# A minibinder for a Pseudidiomarina pili assembly chaperone domain

The starting design is a 76-residue minibinder that lays its first strand alongside a strand of its target, the pili assembly chaperone N-terminal domain-containing protein from Pseudidiomarina. All structures and binding outcomes here come from computation, not measurement.

Target sequence: MVGLLCGSALAQDYNVAVEVIDKDEVIASPTLIVKEGEEAAVSVSNTFDLSMTVRKQDAFYAVTTRLKTNQSDISPSLLIKPNEPASVMIGSTGLRLTITDQD

Starting binder sequence: NPGPDLDGYSMALVPIKKDGKVYLYMYVYDENEKPLMKKLIKEVDEEHEEEIERNIERYMEIGKKEMEKFVAKYEQ

Backbone model:
Amino acid sequence: MVGLLCGSALAQDYNVAVEVIDKDEVIASPTLIVKEGEEAAVSVSNTFDLSMTVRKQDAFYAVTTRLKTNQSDISPSLLIKPNEPASVMIGSTGLRLTITDQD
Amino acid sequence: NPGPDLDGYSMALVPIKKDGKVYLYMYVYDENEKPLMKKLIKEVDEEHEEEIERNIERYMEIGKKEMEKFVAKYEQ
């Protein structure tokens, strides 16, 4: 019997380094691998829920997010340059993101 | 006709719920993540909040154009 080897189709994935901020403190620093246009999520019980979608548009990443912490529930969307850290704060809750293409 | 160079700047759209409404604010930040600009992009009644989510890509395009206008003046 010959084993069937299925190769993965190459799709654009993105490396997303995140700092999750609550009460003005970094509470987690997850790294996500996100496929173009597909929702990705990370959760830490009793601490935070984060979901996001990333699309590359021209020279930017267009990012939609939902972040729930014990303090708040925010849904920022960002337009950021590759490999440039960007942040958004709403009160004492926020995100800092750096995104690059995943090889 | 290329737009202005936006290196070092970022933009965020933030929906904020208040008093039965949802306000979609745009912010522009510099390379030190310092806020430079805040602008109201859209206001909807809370019952129509899903309109913002459904159209978020269109609002991102509007925000990019507003960012370009802002940066062009800011760097003069």

The binder's Met11 and Leu13 form backbone hydrogen bonds with target Leu79 and Ser77, while its Ala12 and Val14 meet target Leu78, Val88 and Ile90. In the preceding loop, binder Leu6 rests on target Phe60 and binder Asp7 pairs with target Lys81. The binder's helix adds packing and salt bridges, and its Glu33 reaches target Ser87 and Arg96 from another loop.

## The paired strand and its surroundings

Suppose S10H+E53H were present. Would this become a poorer binder? No, it is predicted to be a far better one. Binder Ser10 only grazes the target, whereas His10 packs against target Ile80 and Ala86 and hydrogen-bonds to the backbone of Ser87. On the binder's helix, Glu53 has no lasting contact and His53 just brushes target Ser75. A ring offering both packing and a polar bond makes His10 the likelier contributor, but the replacements are not tested separately. Both enter the running best.

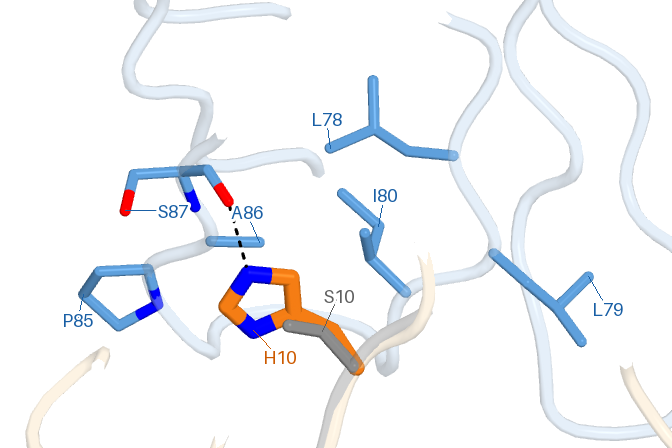
S10H is shown near target Ile80, Ala86 and Ser87, with the old side chain gray, the new one orange and target residues blue. The close-ups each come from a single predicted structure, whose polar contacts are dashed; a bond that most other predictions lack is treated as absent in the text.

Does the L6D+M67F mutant bind better or worse than the running best? Worse; predicted binding drops. In the binder's loop, Asp6 keeps leucine's contact with target Phe60 and adds a salt bridge to Lys81. On the helix, Phe67 touches target Phe60 as methionine does, and also Leu79. These added contacts do not explain the decline, though placing a charge against an aromatic ring may carry a cost. Neither replacement is kept.

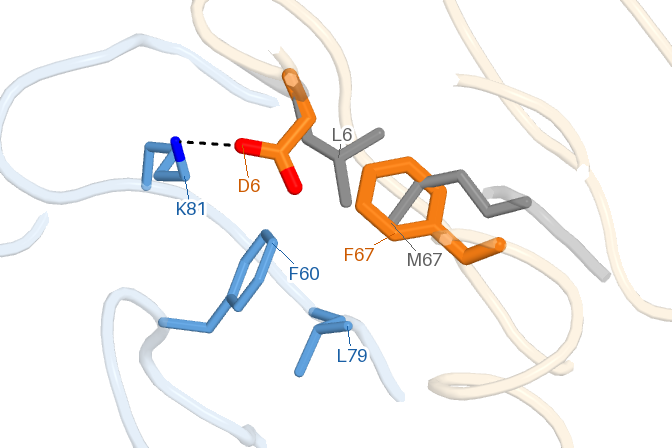
L6D+M67F is shown with target Phe60, Leu79 and Lys81.

Does V14Y impair binding? Yes, modelled binding is impaired. On the paired strand, Val14 touches target Ile90, and tyrosine extends this to Pro76 and Val88. Binder Glu33 gains packing against target Ser87, but binder Pro15 loses target Ser75. The larger ring may displace the adjoining stretch of strand, and valine stays.

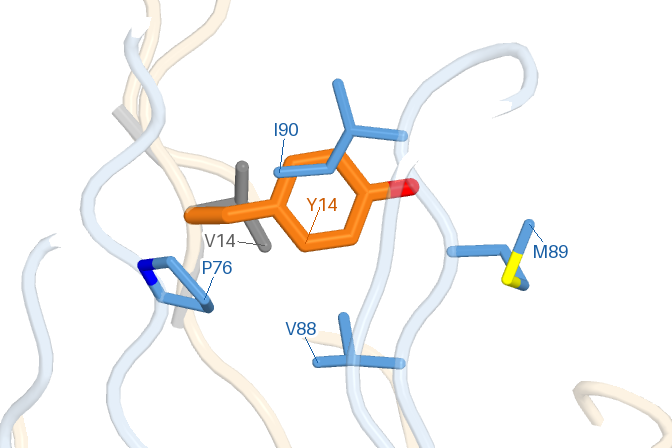
V14Y is shown with target Pro76, Val88, Met89 and Ile90.

With D7R+A12E, would this be a poorer binder? Yes, a far poorer one in the prediction. Arg7 gives up the loop's salt bridge and brings a like charge near target Lys81. Glu12 still meets target Leu78 and Val88, but puts a carboxylate where alanine offers a nonpolar methyl group. The hydrogen bonds from binder Gly8 to target Glu84 and from binder His10 to target Ser87 also disappear. Either replacement could be responsible, and both are dropped.

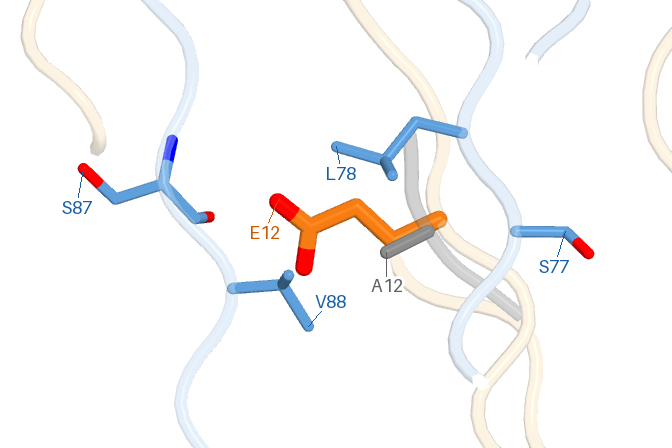
A12E is shown with target Ser77, Leu78, Ser87 and Val88.

## Around target Phe60 and Lys81

Would M67E bind better or worse than the running best? Much worse, by prediction. Met67 on the binder's helix lies against target Phe60, while glutamate finds no stable partner. The binder's early loop also rearranges, gaining backbone bonds to target Lys81 but losing the Leu6 packing, Asp7 salt bridge and Gly8 hydrogen bond. A charge beside this nonpolar patch plausibly disturbs the whole corner. Met67 remains.

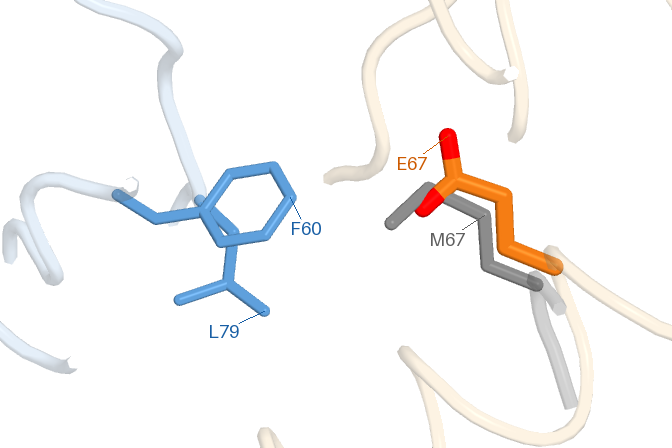
M67E is shown with target Phe60 and Leu79.

Does Y9R weaken binding? Yes, predicted binding falls sharply. Tyr9 in the binder's loop has only glancing contact with target Lys81 and Glu84, yet the arginine mutant cannot be placed reliably on the target. Such light contacts do not explain the loss; perhaps tyrosine supports the loop's own shape. The running best keeps it.

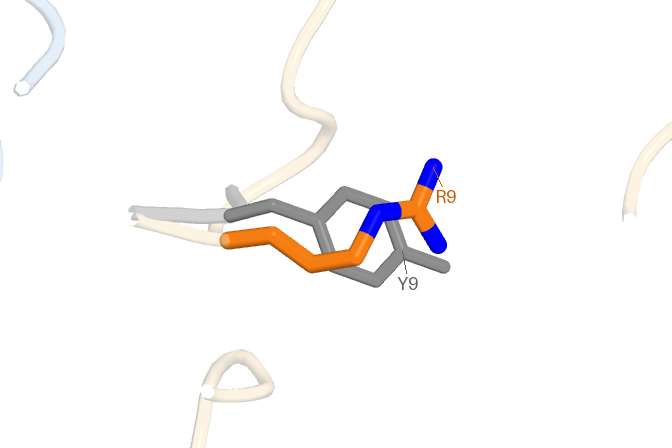
Y9R is shown with no target residue close enough to be drawn.

## Along target Ser77 to Ile80

Suppose H10V+I56F were present. Would binding suffer? Yes, it is expected to suffer greatly. In the running best, His10 packs and hydrogen-bonds at target Ile80, Ala86 and Ser87, and the helix's Ile56 rests on target Ser77. The mutant has no dependable bound arrangement to inspect. Valine cannot make a side-chain hydrogen bond and phenylalanine needs more room, but this pair cannot separate those effects. Both are discarded.

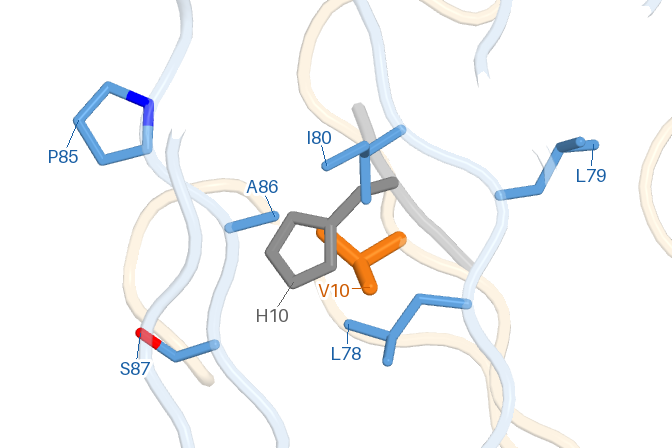
H10V is shown with target residues including Ile80, Ala86 and Ser87.

Is H10M a better or worse candidate to order than the running best? Far worse; computed binding drops steeply. Methionine preserves the packing against target Ile80 and Ala86 and adds Leu78, but lacks histidine's bond to Ser87. Binder Ala12 also loses target Leu78 and Val88, and binder Gly8 loses its bond to target Glu84. Nonpolar packing alone seems insufficient here, so His10 stays.

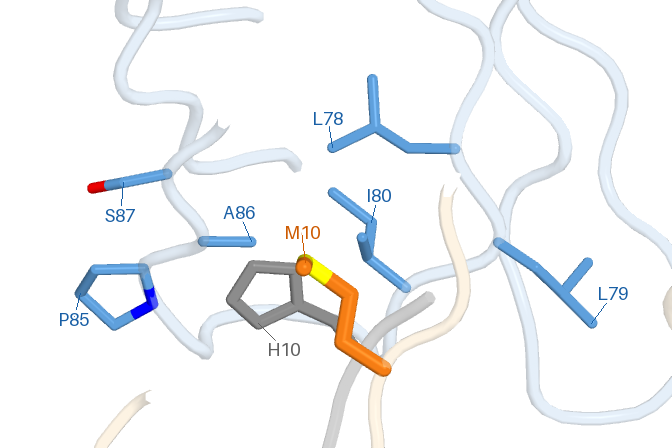
H10M is shown with target residues including Leu78, Ile80, Ala86 and Ser87.

Does L13Q impair binding? No, it improves predicted binding. Glutamine makes the same backbone bond to target Ser77 as leucine. Farther along the strand, binder Val14 gains target Pro76 and binder Ile16 gains target Ile90, while the helix's Met60 and Met67 lose target Ala62 and Phe60, respectively. With no new contact from glutamine itself, the benefit may come from how the strand settles. L13Q joins the running best.

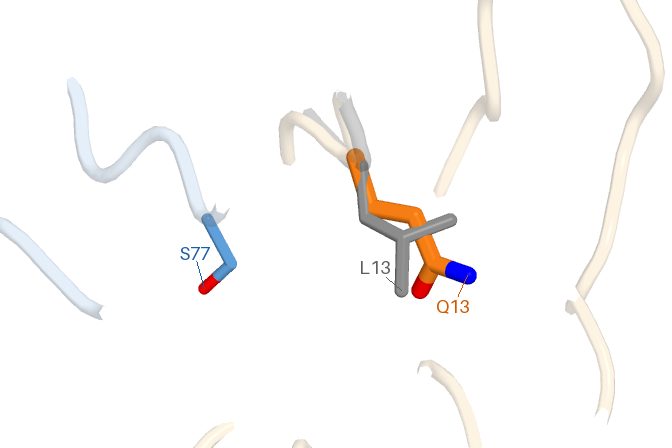
L13Q is shown with target Ser77.

## The binder's early loop and the start of its strand

Would L6A make this a poorer binder? Yes, a poorer one is predicted. Leu6 lies against target Phe60, whereas the short alanine scarcely reaches Phe60 or Lys81. Binder Met67 regains its contact with that ring, apparently without making up the difference. The loop seems to benefit from leucine's nonpolar reach, and Leu6 is retained.

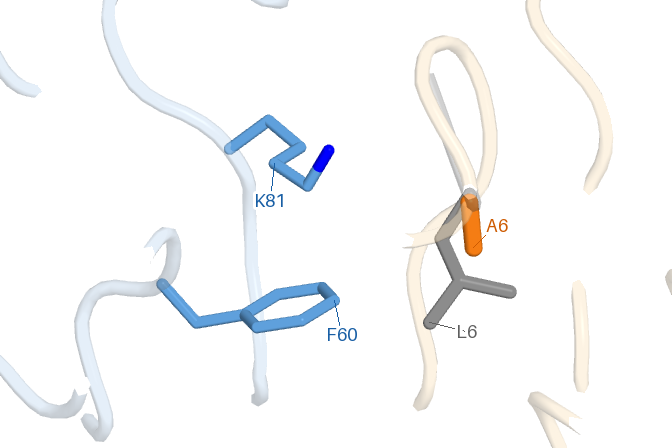
L6A is shown with target Phe60 and Lys81.

Does the H10L mutant bind better or worse than the running best? Far worse, according to the prediction. His10 fits against target Ile80, Ala86 and Ser87 and bonds to the Ser87 backbone, while the leucine mutant has no trustworthy placement. Like valine and methionine, leucine offers neither a flat ring nor a polar nitrogen, suggesting that this site depends on histidine's shape and bonding together. The replacement is dropped.

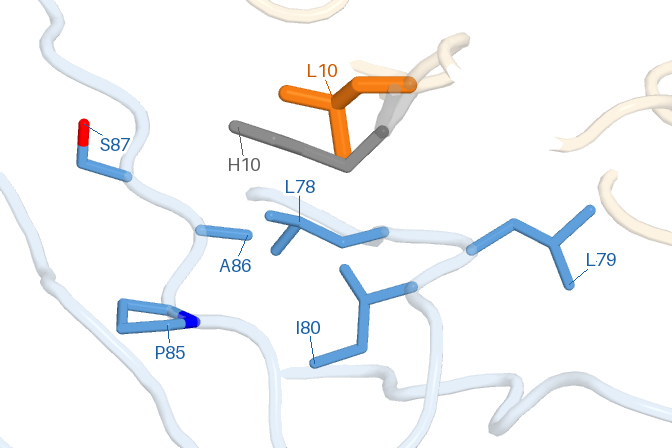
H10L is shown with target residues including Ile80, Ala86 and Ser87.

Does G8H harm binding? Yes, modelled binding is severely impaired. The backbone of binder Gly8 hydrogen-bonds to target Glu84, and with histidine the bound arrangement becomes uncertain. Glycine permits backbone angles that other residues adopt poorly, which this loop may need as it approaches the strand. Gly8 stays.

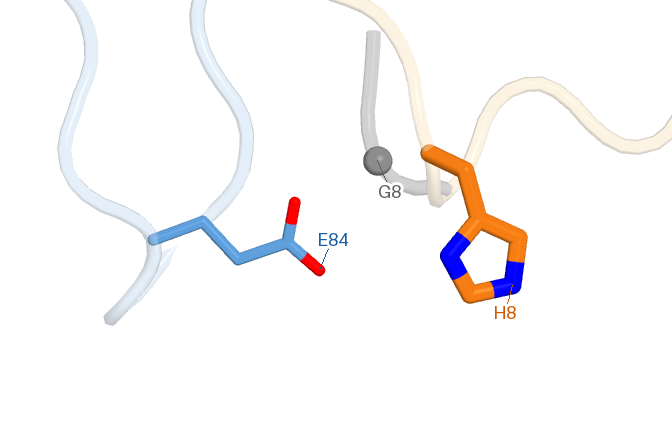
G8H is shown with target Glu84.

## The binder's second strand and helix

Suppose M26Q were present. Would this become a poorer binder? No, it is computed to be a better one. Neither methionine nor glutamine at this second-strand position holds a contact with the target. On the helix, Met60 regains target Ala62 but loses Leu79, and binder Met67 returns to target Phe60. The effect is presumably indirect, and the contacts do not establish its cause. M26Q is carried forward.

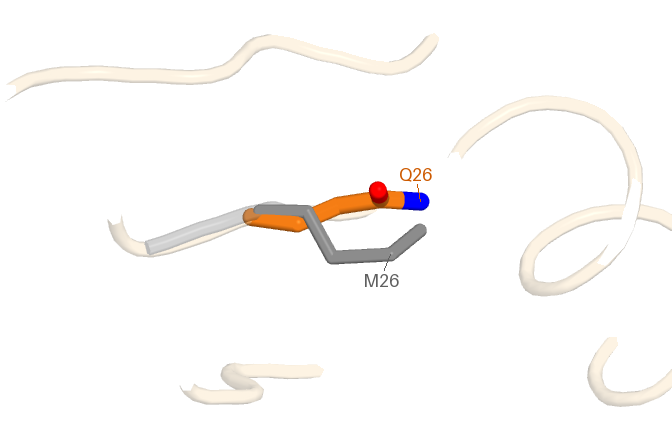
M26Q is shown with no target residue near enough to be drawn.

Would L6Y+Y29S bind better or worse than the running best? Much worse; expected binding drops, and no reliable complex emerges. Before the change, binder Leu6 rests on target Phe60, and Tyr29 on the second strand skims target Ser87, Val88 and Met89. Tyrosine might crowd the loop, or serine might leave the binder's fold less supported. Their shares are unknown, and neither is kept.

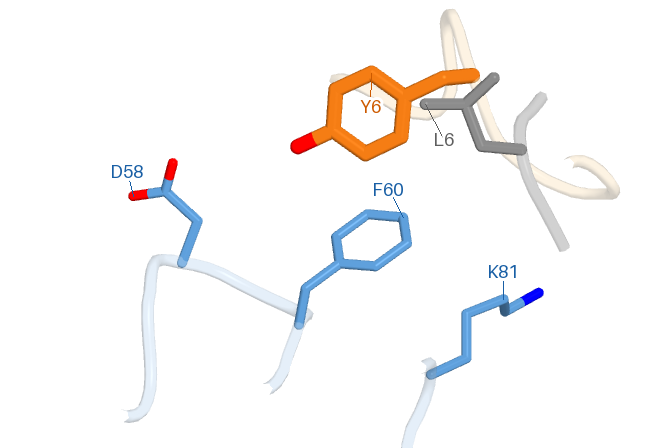
L6Y is shown with target Asp58, Phe60 and Lys81.

Does I56F on its own impair binding? Yes, predicted binding is greatly impaired. Ile56 on the helix touches target Ser77, and phenylalanine touches both Ser77 and Thr64. Binder Met60 also regains target Leu79, so lost contacts cannot explain the result. A rigid ring may fit poorly against these small polar residues. The replacement is unfavorable even with His10 intact, and Ile56 remains.

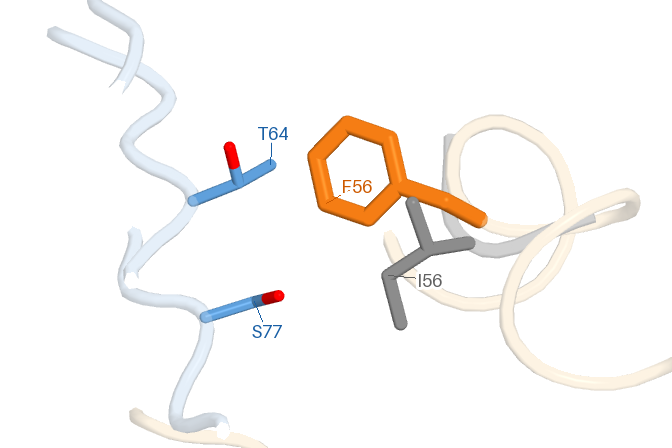
I56F is shown with target Thr64 and Ser77.

## Beside target Ser77 and Arg96

With Q13W, would this be a poorer binder? Yes, a far poorer one is predicted. Tryptophan keeps the backbone bond to target Ser77 and spreads across Ser77, Leu78 and Leu79. Meanwhile, binder Ala12, Val14 and Tyr27 lose target Leu78, Pro76 and Ile90, respectively. The bulky ring appears to gain its contacts at the expense of the surrounding fit. Gln13 is retained.

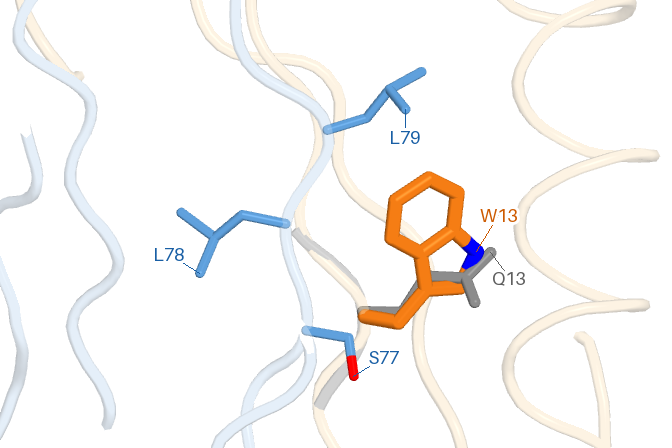
Q13W is shown with target Ser77, Leu78 and Leu79.

Is E33N better or worse to order than the running best? Far worse; modelled binding falls. Glu33 in the binder's loop hydrogen-bonds to target Ser87 and lies against Arg96, forming a salt bridge. The shorter, neutral asparagine engages Ser87 more extensively, including its backbone, but loses Arg96. Extra hydrogen bonding apparently cannot replace the charge pair, so Glu33 stays.

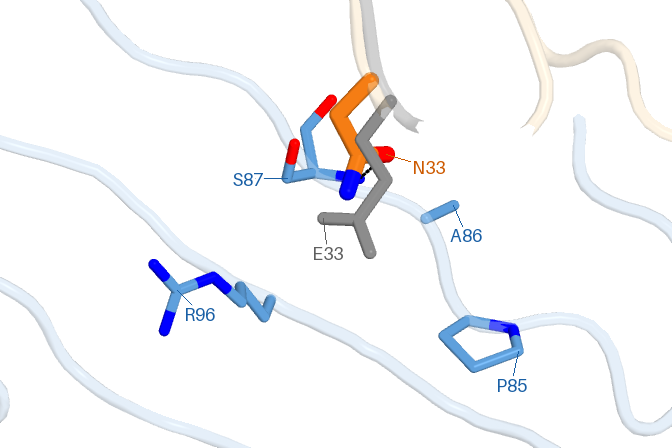
E33N is shown with target Pro85, Ala86, Ser87 and Arg96.

Does E33G impair binding? Yes, the predicted loss is large. Glycine leaves only a faint contact with target Ser87, giving up both the hydrogen bond there and the salt bridge to Arg96. It may also loosen the loop, but the loss of target Arg96, shared with asparagine, is the simplest explanation for both mutants. The running best is unchanged.

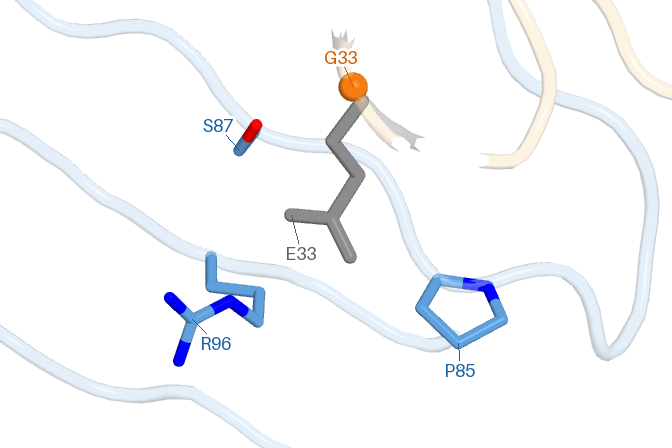
E33G is shown with target Pro85, Ser87 and Arg96.

## The whole interface

The best design overall carries S10H+L13Q+M26Q+E53H. It is predicted to bind far better than the start, and its interface is modelled with confidence.

Final binder sequence: NPGPDLDGYHMAQVPIKKDGKVYLYQYVYDENEKPLMKKLIKEVDEEHEEEIHRNIERYMEIGKKEMEKFVAKYEQ

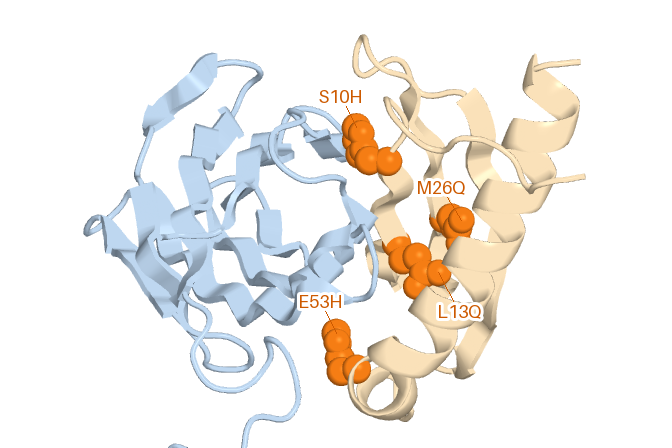
The final complex is shown with the target pale blue, the binder pale orange and the side chains that differ from the start as orange spheres.

The predictions favor a binder strand that pairs with target Ser77 and Leu79 through the backbone at positions 13 and 11. Along it, they favor histidine at 10 for packing and a bond to target Ser87, compact nonpolar residues at 12 and 14, and glutamine over leucine or tryptophan at 13. Glutamine is also preferred at 26, apparently indirectly, while His53's own contribution is unresolved.

Around the strand, they favor binder Leu6 and Met67 beside target Phe60, Gly8 and Tyr9 in the binder's early loop, Ile56 on its helix, and glutamate at 33 to pair with target Arg96. Binder Asp7 complements target Lys81, although it is tested only together with position 12. They disfavor nonpolar substitutes for His10, charges against the nonpolar patches, loss of the Glu33 salt bridge, and aromatic bulk at binder positions 13, 14 and 56, where a side chain can touch more of the target and still lower predicted binding.